Scientist: A phenylalanine sits on a strand at this site, near charged and polar side chains. It belongs to our target, an AbrB/MazE/SpoVT family DNA-binding domain-containing protein from Bacillus: MTIIKKIDKNGQITIPKDMLRELNFKDGLFVSVYRRQHLIIIEQKVNDAVSQCVLRNGRVSVPVELRYLLKIDNFTRLEVNVCLSTQKVFIKPLLQ

The starting antibody Fv is: VH: QVQLQESGPGLVAPSQSLSITCTVSGFSLSDVVLNWVRQPPGKGLEWLGMIAPRGKAYYNSALKSRLSISKDNSKSQVFLKMNSLHTDDTARYYCARHNRSSTFYWGQGTTLTVSS VL: DIVLTQSPASLSASVGETVTITCRASGNNFIEIAWYQQKQGKSPQLLVYSNSKTADGVPSRFSGSGSGTQYSLKINSLQPEDFGSYYCQHTLSDFSTFGGGTKLEIK

Here is the predicted structure of the unmutated complex.
Amino acid sequence: MTIIKKIDKNGQITIPKDMLRELNFKDGLFVSVYRRQHLIIIEQKVNDAVSQCVLRNGRVSVPVELRYLLKIDNFTRLEVNVCLSTQKVFIKPLLQ
Amino acid sequence: QVQLQESGPGLVAPSQSLSITCTVSGFSLSDVVLNWVRQPPGKGLEWLGMIAPRGKAYYNSALKSRLSISKDNSKSQVFLKMNSLHTDDTARYYCARHNRSSTFYWGQGTTLTVSS
Amino acid sequence: DIVLTQSPASLSASVGETVTITCRASGNNFIEIAWYQQKQGKSPQLLVYSNSKTADGVPSRFSGSGSGTQYSLKINSLQPEDFGSYYCQHTLSDFSTFGGGTKLEIK
């Protein structure tokens, strides 16, 4: 089931606790946050090829570059889902 | 070294129940999702279900009423149970995991024949 | 649930040819496509994941592409070892499905 979120004033998105538990993503995890077409992908960092971010208190910073490219502000609704098998979080900005 | 090995009864009569075990090594079942897939002779792949690291199982909606997936992390085993078998359930049954680093591991599969 | 329609169901081609296999999804929300090769009597092997990323150890002649509801696996300069069946797969949080498969025969 998809969940709707927004970027907070600090440029962070809160990932639902149930999604984090099913992914087994723990506090302090280093993550890669990158764009695929119109989606933002978050996954456990496996190399240095993408932006380095930390999952802390259920939150992940969304890089400014991605927010500008996808036209995301504090009012933009973001659809959040996961792929458990590939252990990825998918974020889709909802256009209005 | 990552390994997955399926084991099952081989031959089962219709209306009986199937129990197949996937034994894994080289990783912890508490860290990954494990999938069950089957392939009838000469036909394509069919996803049966999966079990998440925390033990919640998810099923193919068409088969959900007959399937049960469970695991024992301490024994490194995942179990597939299917009730009310039909001859159409004759297939090779695989367990498989996806690796976030793009490596995918399948077992060799085990053949189930449902015949009187 | 997403249904994957894979085409063609079978294909014959000569060594050195380029072939394309397609996979159409019934919806376009959160599409995560993988492609597998299965040789006769063997387990499936991952070729492409995340729509277009080539798996480790897979020859560069294999490539995945697509967007929206249309996804493709392209095999450049076919080799004799490319004979077999090919499947696309979609996975989401509580669900997965496979395309119907494409049998590739080498002339």

Colleague: Every structure and binding effect here is inferred by computation, not observed. Numbering is sequential along each chain. Binder residues carry VH or VL, and the rest are the target's.

Scientist: VL E32, in CDR-L1, forms salt bridges with R36 and K88, hydrogen-bonds to T86 and lies against that phenylalanine, F90. Is VL E32G a gain-of-affinity mutation?

Colleague: No, predicted affinity falls sharply, and no reliable pose emerges. Glycine offers nothing to those positive charges.

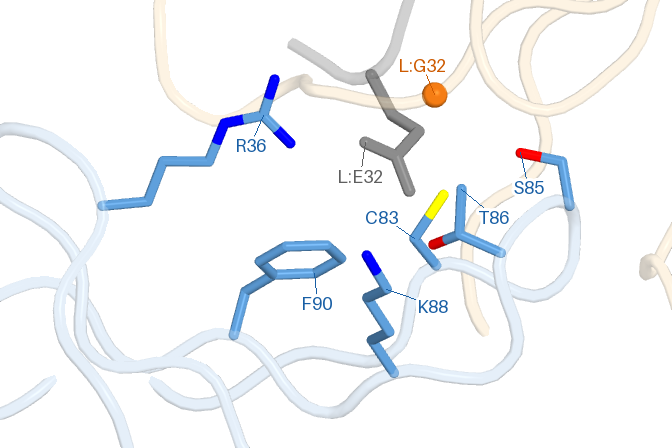
VL E32G near R36, T86, K88 and F90, with the old side chain gray, the new orange and target residues blue. Here and below, any dashes link polar atoms that lie close in one sampled model; some don't hold up in repeat predictions, and the text doesn't count them.

Scientist: Is VL E32A, at the same spot, going to bind worse?

Colleague: Yes, far worse in prediction, with an uncertain pose. Alanine is less flexible than glycine, so the shared problem is probably the missing glutamate side chain.

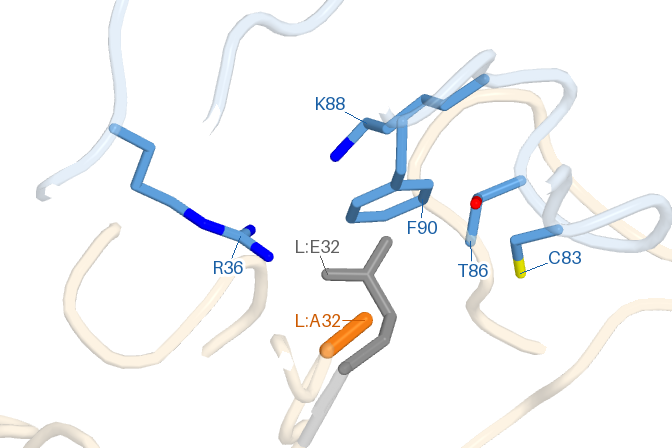
VL E32A laid onto the earlier pose, near R36, K88 and F90.

Scientist: VH H98 in CDR-H3 rests on S85 and T86, while VL N51 in CDR-L2 grazes R36. Is the VH H98E plus VL N51W variant a stronger binder?

Colleague: No, it is predicted to be much weaker, without a dependable pose. Either the new charge or the bulky ring could be responsible.

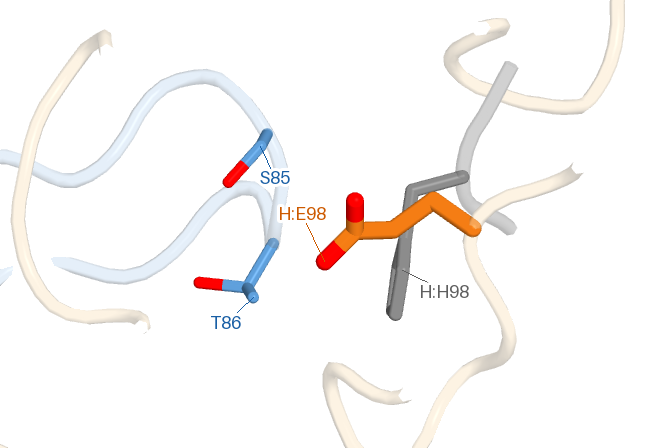
VH H98E beside S85 and T86.

Scientist: VL L92, in CDR-L3, brushes N81 and V82. Does VL L92I hold on as well?

Colleague: No, the modelled hold weakens and the pose is unsettled. Branching nearer the backbone may fit poorly against this strand.

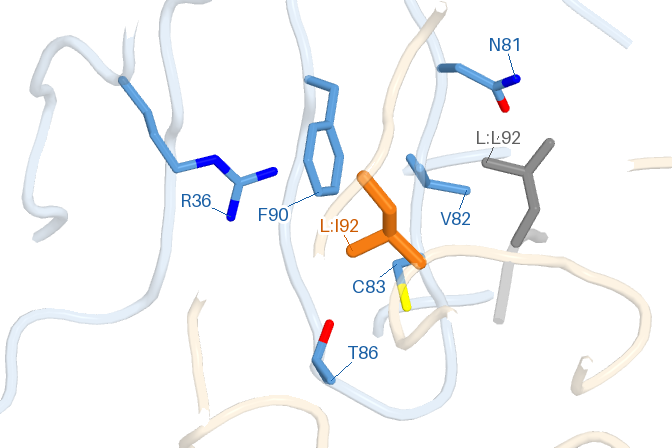
VL L92I laid onto the earlier pose, near N81, V82 and F90.

Scientist: VH Y58, in CDR-H2, leans on L84. Does VH Y58D cost us anything?

Colleague: Yes, predicted binding drops, with no trustworthy pose. A short, charged side chain is probably a poor substitute for tyrosine beside a leucine.

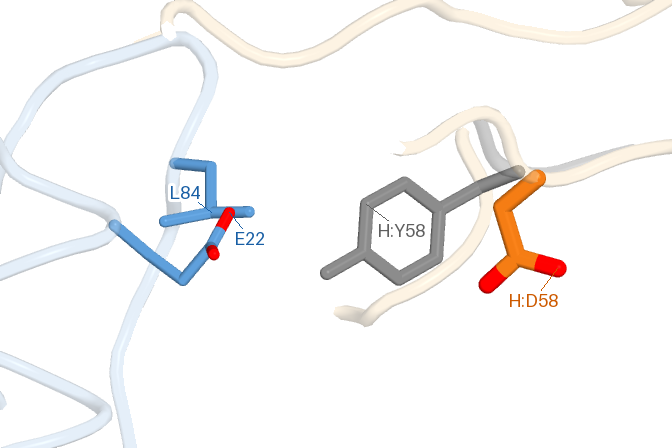
VH Y58D laid onto the earlier pose, near E22 and L84.

Scientist: Back at the leucine by N81 and V82, does VL L92Y gain affinity?

Colleague: No, computed affinity declines and the placement is unclear. As with isoleucine, the shape may be unsuitable.

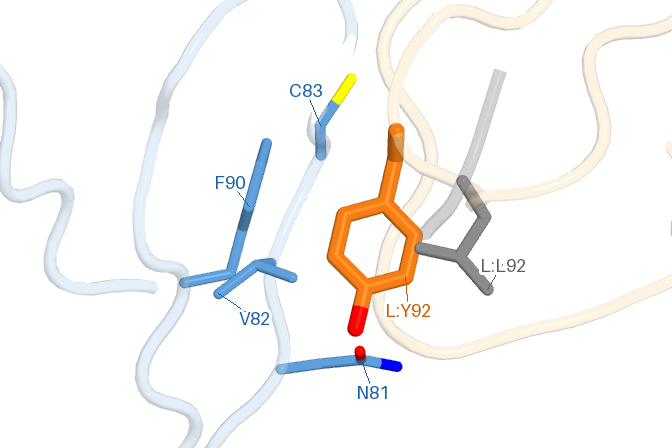
VL L92Y laid onto the earlier pose, near N81, V82 and F90.

Scientist: VH Y58F keeps a ring where tyrosine meets L84. Will it bind worse?

Colleague: Yes, worse by prediction, and the pose is doubtful. Both replacements lack tyrosine's hydroxyl, though no target contact explains why that would matter.

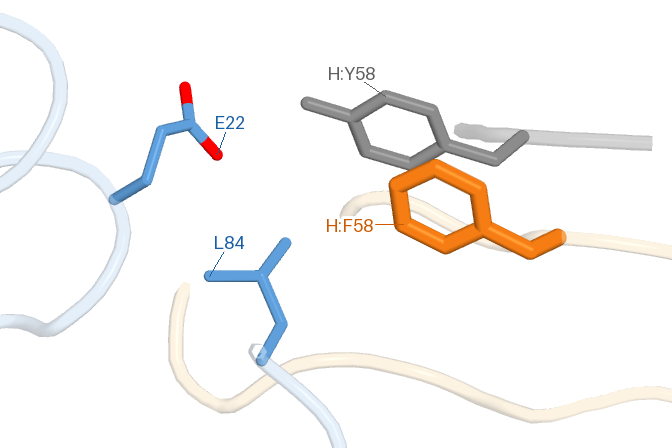
VH Y58F near E22 and L84.

Scientist: VH A52, in CDR-H2, just reaches E22. Is VH A52R a stronger binder?

Colleague: No, it is expected to be far weaker, with no clear pose. Despite the complementary charge, arginine may not fit in alanine's space.

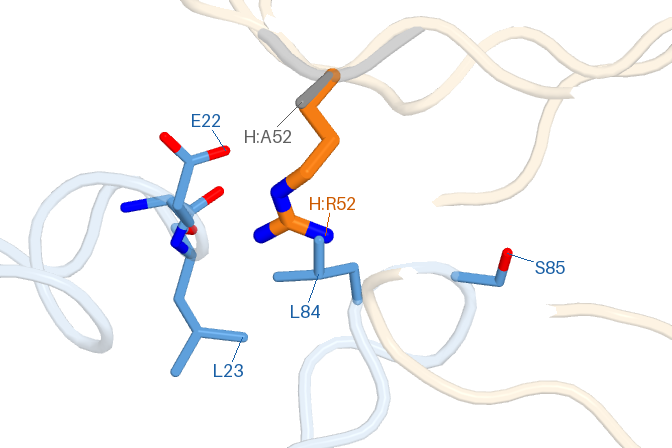
VH A52R laid onto the earlier pose, near E22, L23 and L84.

Scientist: Does VL L92W, replacing the leucine that skims N81 and V82, hold on as well?

Colleague: No, far less well in prediction, and its placement is unreliable. The largest replacement fares worst, suggesting limited room.

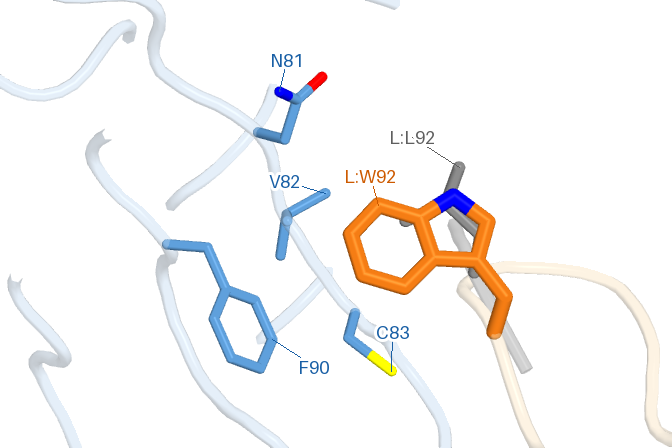
VL L92W near N81, V82 and F90.

Scientist: VH P53 in CDR-H2 grazes E22, and VH R100 in CDR-H3 lies against Q44 and hydrogen-bonds to it. Does VH P53I with VH R100G cost us binding?

Colleague: No, predicted binding improves, and this becomes the baseline. The isoleucine brushes E22, L23, N24 and Q87, and the glycine skims E43 and T86. VH R54 now rests on E22 and VL S93 hydrogen-bonds to M1's backbone, while VH S30 loses its backbone bond to N24. The loops may settle more comfortably, but this step cannot separate the mutations.

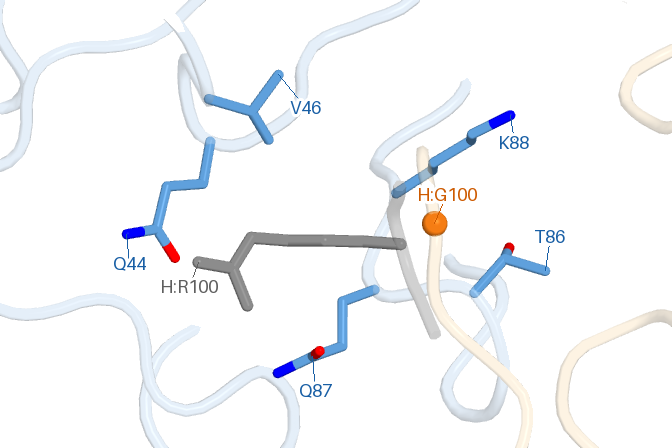
VH R100G near Q44, T86 and K88.

Scientist: VL D94, in CDR-L3, has no lasting target contact. Is VL D94T a gain-of-affinity mutation?

Colleague: Yes, predicted affinity rises greatly, so we carry it forward. Threonine packs against L84, and VL S93 gains a backbone-to-backbone hydrogen bond there. VL L92 meets F90 and VH I53 meets N24, although VH Y58 leaves L84 and VL S93 stops packing against V82. A neutral, methyl-bearing side chain probably suits L84 better than a carboxylate, letting the loop close against the target.

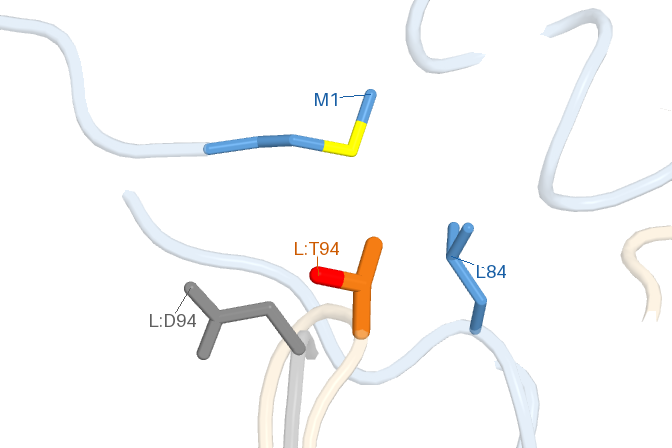
VL D94T near M1 and L84.

Scientist: VH N99, in CDR-H3, also lacks a stable contact. Will VH N99K bind worse?

Colleague: No, better in prediction, and it joins the baseline. The lysine makes no steady contact either, but VH R54 gains a salt bridge with D18, and VH S101 a hydrogen bond to K88. The benefit looks indirect, perhaps through loop shape or overall charge.

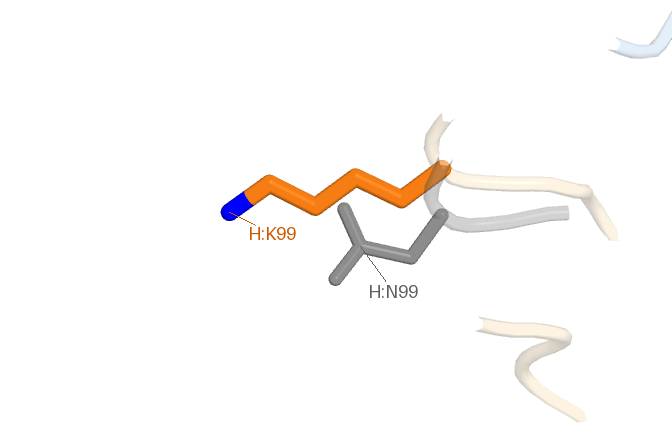
VH N99K, with no target residue close enough to draw.

Scientist: VL F30, in CDR-L1, nestles among L39, E79, N81, F90 and K92. Is VL F30Y a stronger binder?

Colleague: No, its modelled binding is far weaker. Tyrosine keeps L39 and F90 and lies against R36, hydrogen-bonding to it, but leaves E79, N81 and K92. VL N29 loses its bonds to E79 and K92, and VL E32 comes off F90. The hydroxyl seems to displace the ring and its loop, costing more than the new bond supplies.

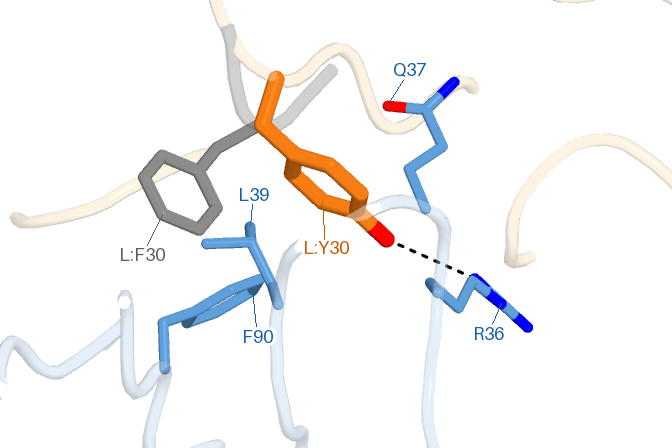
VL F30Y near R36, L39 and F90, with the old binder laid onto the new pose.

Scientist: VH S30, in CDR-H1, now touches nothing consistently. Does VH S30T hold on as well?

Colleague: Yes, about as well in prediction. Threonine only grazes N24, probably too lightly to matter, and the baseline keeps serine.

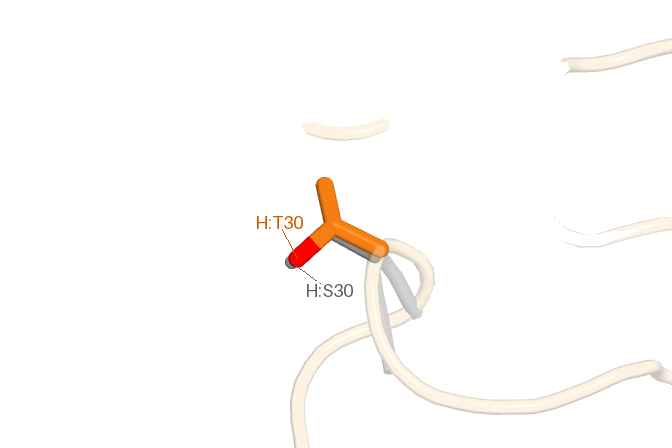
VH S30T, with no target residue within drawing range.

Scientist: Does VH S30T cost anything alongside VH T103S in CDR-H3, where neither original residue has a steady contact?

Colleague: No, computed binding holds about level, and the baseline stands. VH T30 again brushes N24 and VH S103 finds no lasting partner, so both look peripheral.

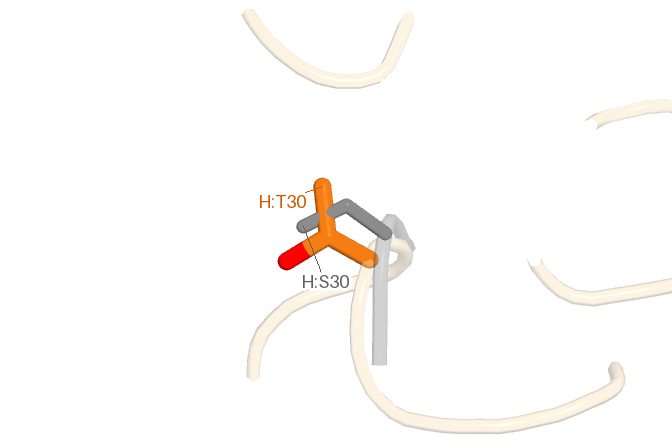
VH S30T in the double variant, with no target residue near enough to show.

Scientist: In CDR-H3, VH G100 skims T86 and VH S101 hydrogen-bonds to K88. Does VH G100D with VH S101E gain affinity?

Colleague: No, predicted affinity decreases. The aspartate finds no stable partner. The glutamate gives up K88 for a salt bridge with K45, but sits near the negative E43. That repulsion, the lost bond or the loss of glycine's flexibility could be responsible.

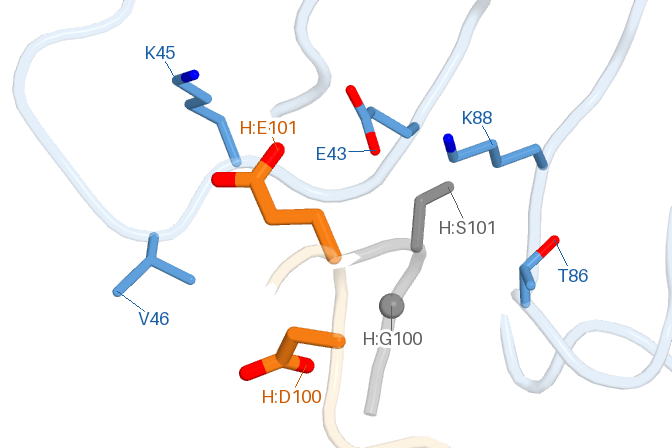
VH G100D and VH S101E near E43, K45, T86 and K88.

Scientist: In CDR-H2, VH I53 lies against N24. VH R54 forms a salt bridge with D18 and rests on E22 and the like-charged R21. Both make backbone hydrogen bonds to E22. Will VH I53R with VH R54V bind worse?

Colleague: Yes, far worse in prediction. Both new residues touch N24, and the arginine bonds to L23's backbone, but the D18 and E22 interactions vanish. VL L92, VL S93 and VL T94 also lose contacts with N81, M1 and L84, respectively. Losing the grip on the helix may shift the whole Fv, though neither mutation is isolated.

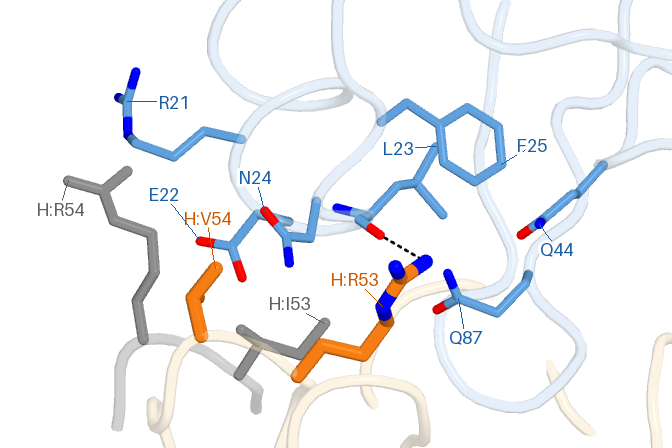
VH I53R and VH R54V near R21, E22, L23 and N24.

Scientist: Which design is best overall?

Colleague: The one carrying VH P53I, VH N99K, VH R100G and VL D94T, with a confidently modelled interface and far better predicted binding than the start: VH: QVQLQESGPGLVAPSQSLSITCTVSGFSLSDVVLNWVRQPPGKGLEWLGMIAIRGKAYYNSALKSRLSISKDNSKSQVFLKMNSLHTDDTARYYCARHKGSSTFYWGQGTTLTVSS VL: DIVLTQSPASLSASVGETVTITCRASGNNFIEIAWYQQKQGKSPQLLVYSNSKTADGVPSRFSGSGSGTQYSLKINSLQPEDFGSYYCQHTLSTFSTFGGGTKLEIK

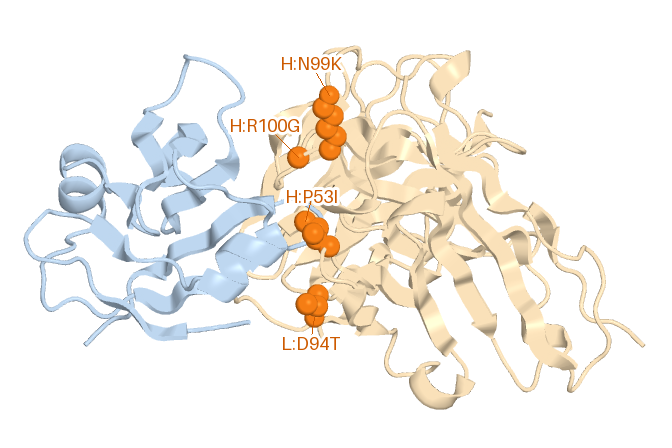
The final complex, target pale blue and binder pale orange, with side chains that differ from the start as orange spheres.

Scientist: What does this target want from a binder?

Colleague: The predictions favor phenylalanine at VL 30 against L39 and F90, glutamate at VL 32 between R36 and K88, and leucine at VL 92 beside N81. They favor neutral threonine at VL 94 against L84, with VL S93 pairing to the backbone at V82 and L84. VH H98 sits on S85 and T86, and VH I53 and VH R54 meet the helix around D18 and E22, though these are only changed in pairs. Lysine at VH 99 appears to help indirectly.

They disfavor removing the VL 32 glutamate, adding a hydroxyl at VL 30, reshaping or enlarging VL 92, putting arginine at VH 52, and acidifying VH 100 and VH 101 together. Replacing VH Y58 is also unfavorable, at least in the starting design.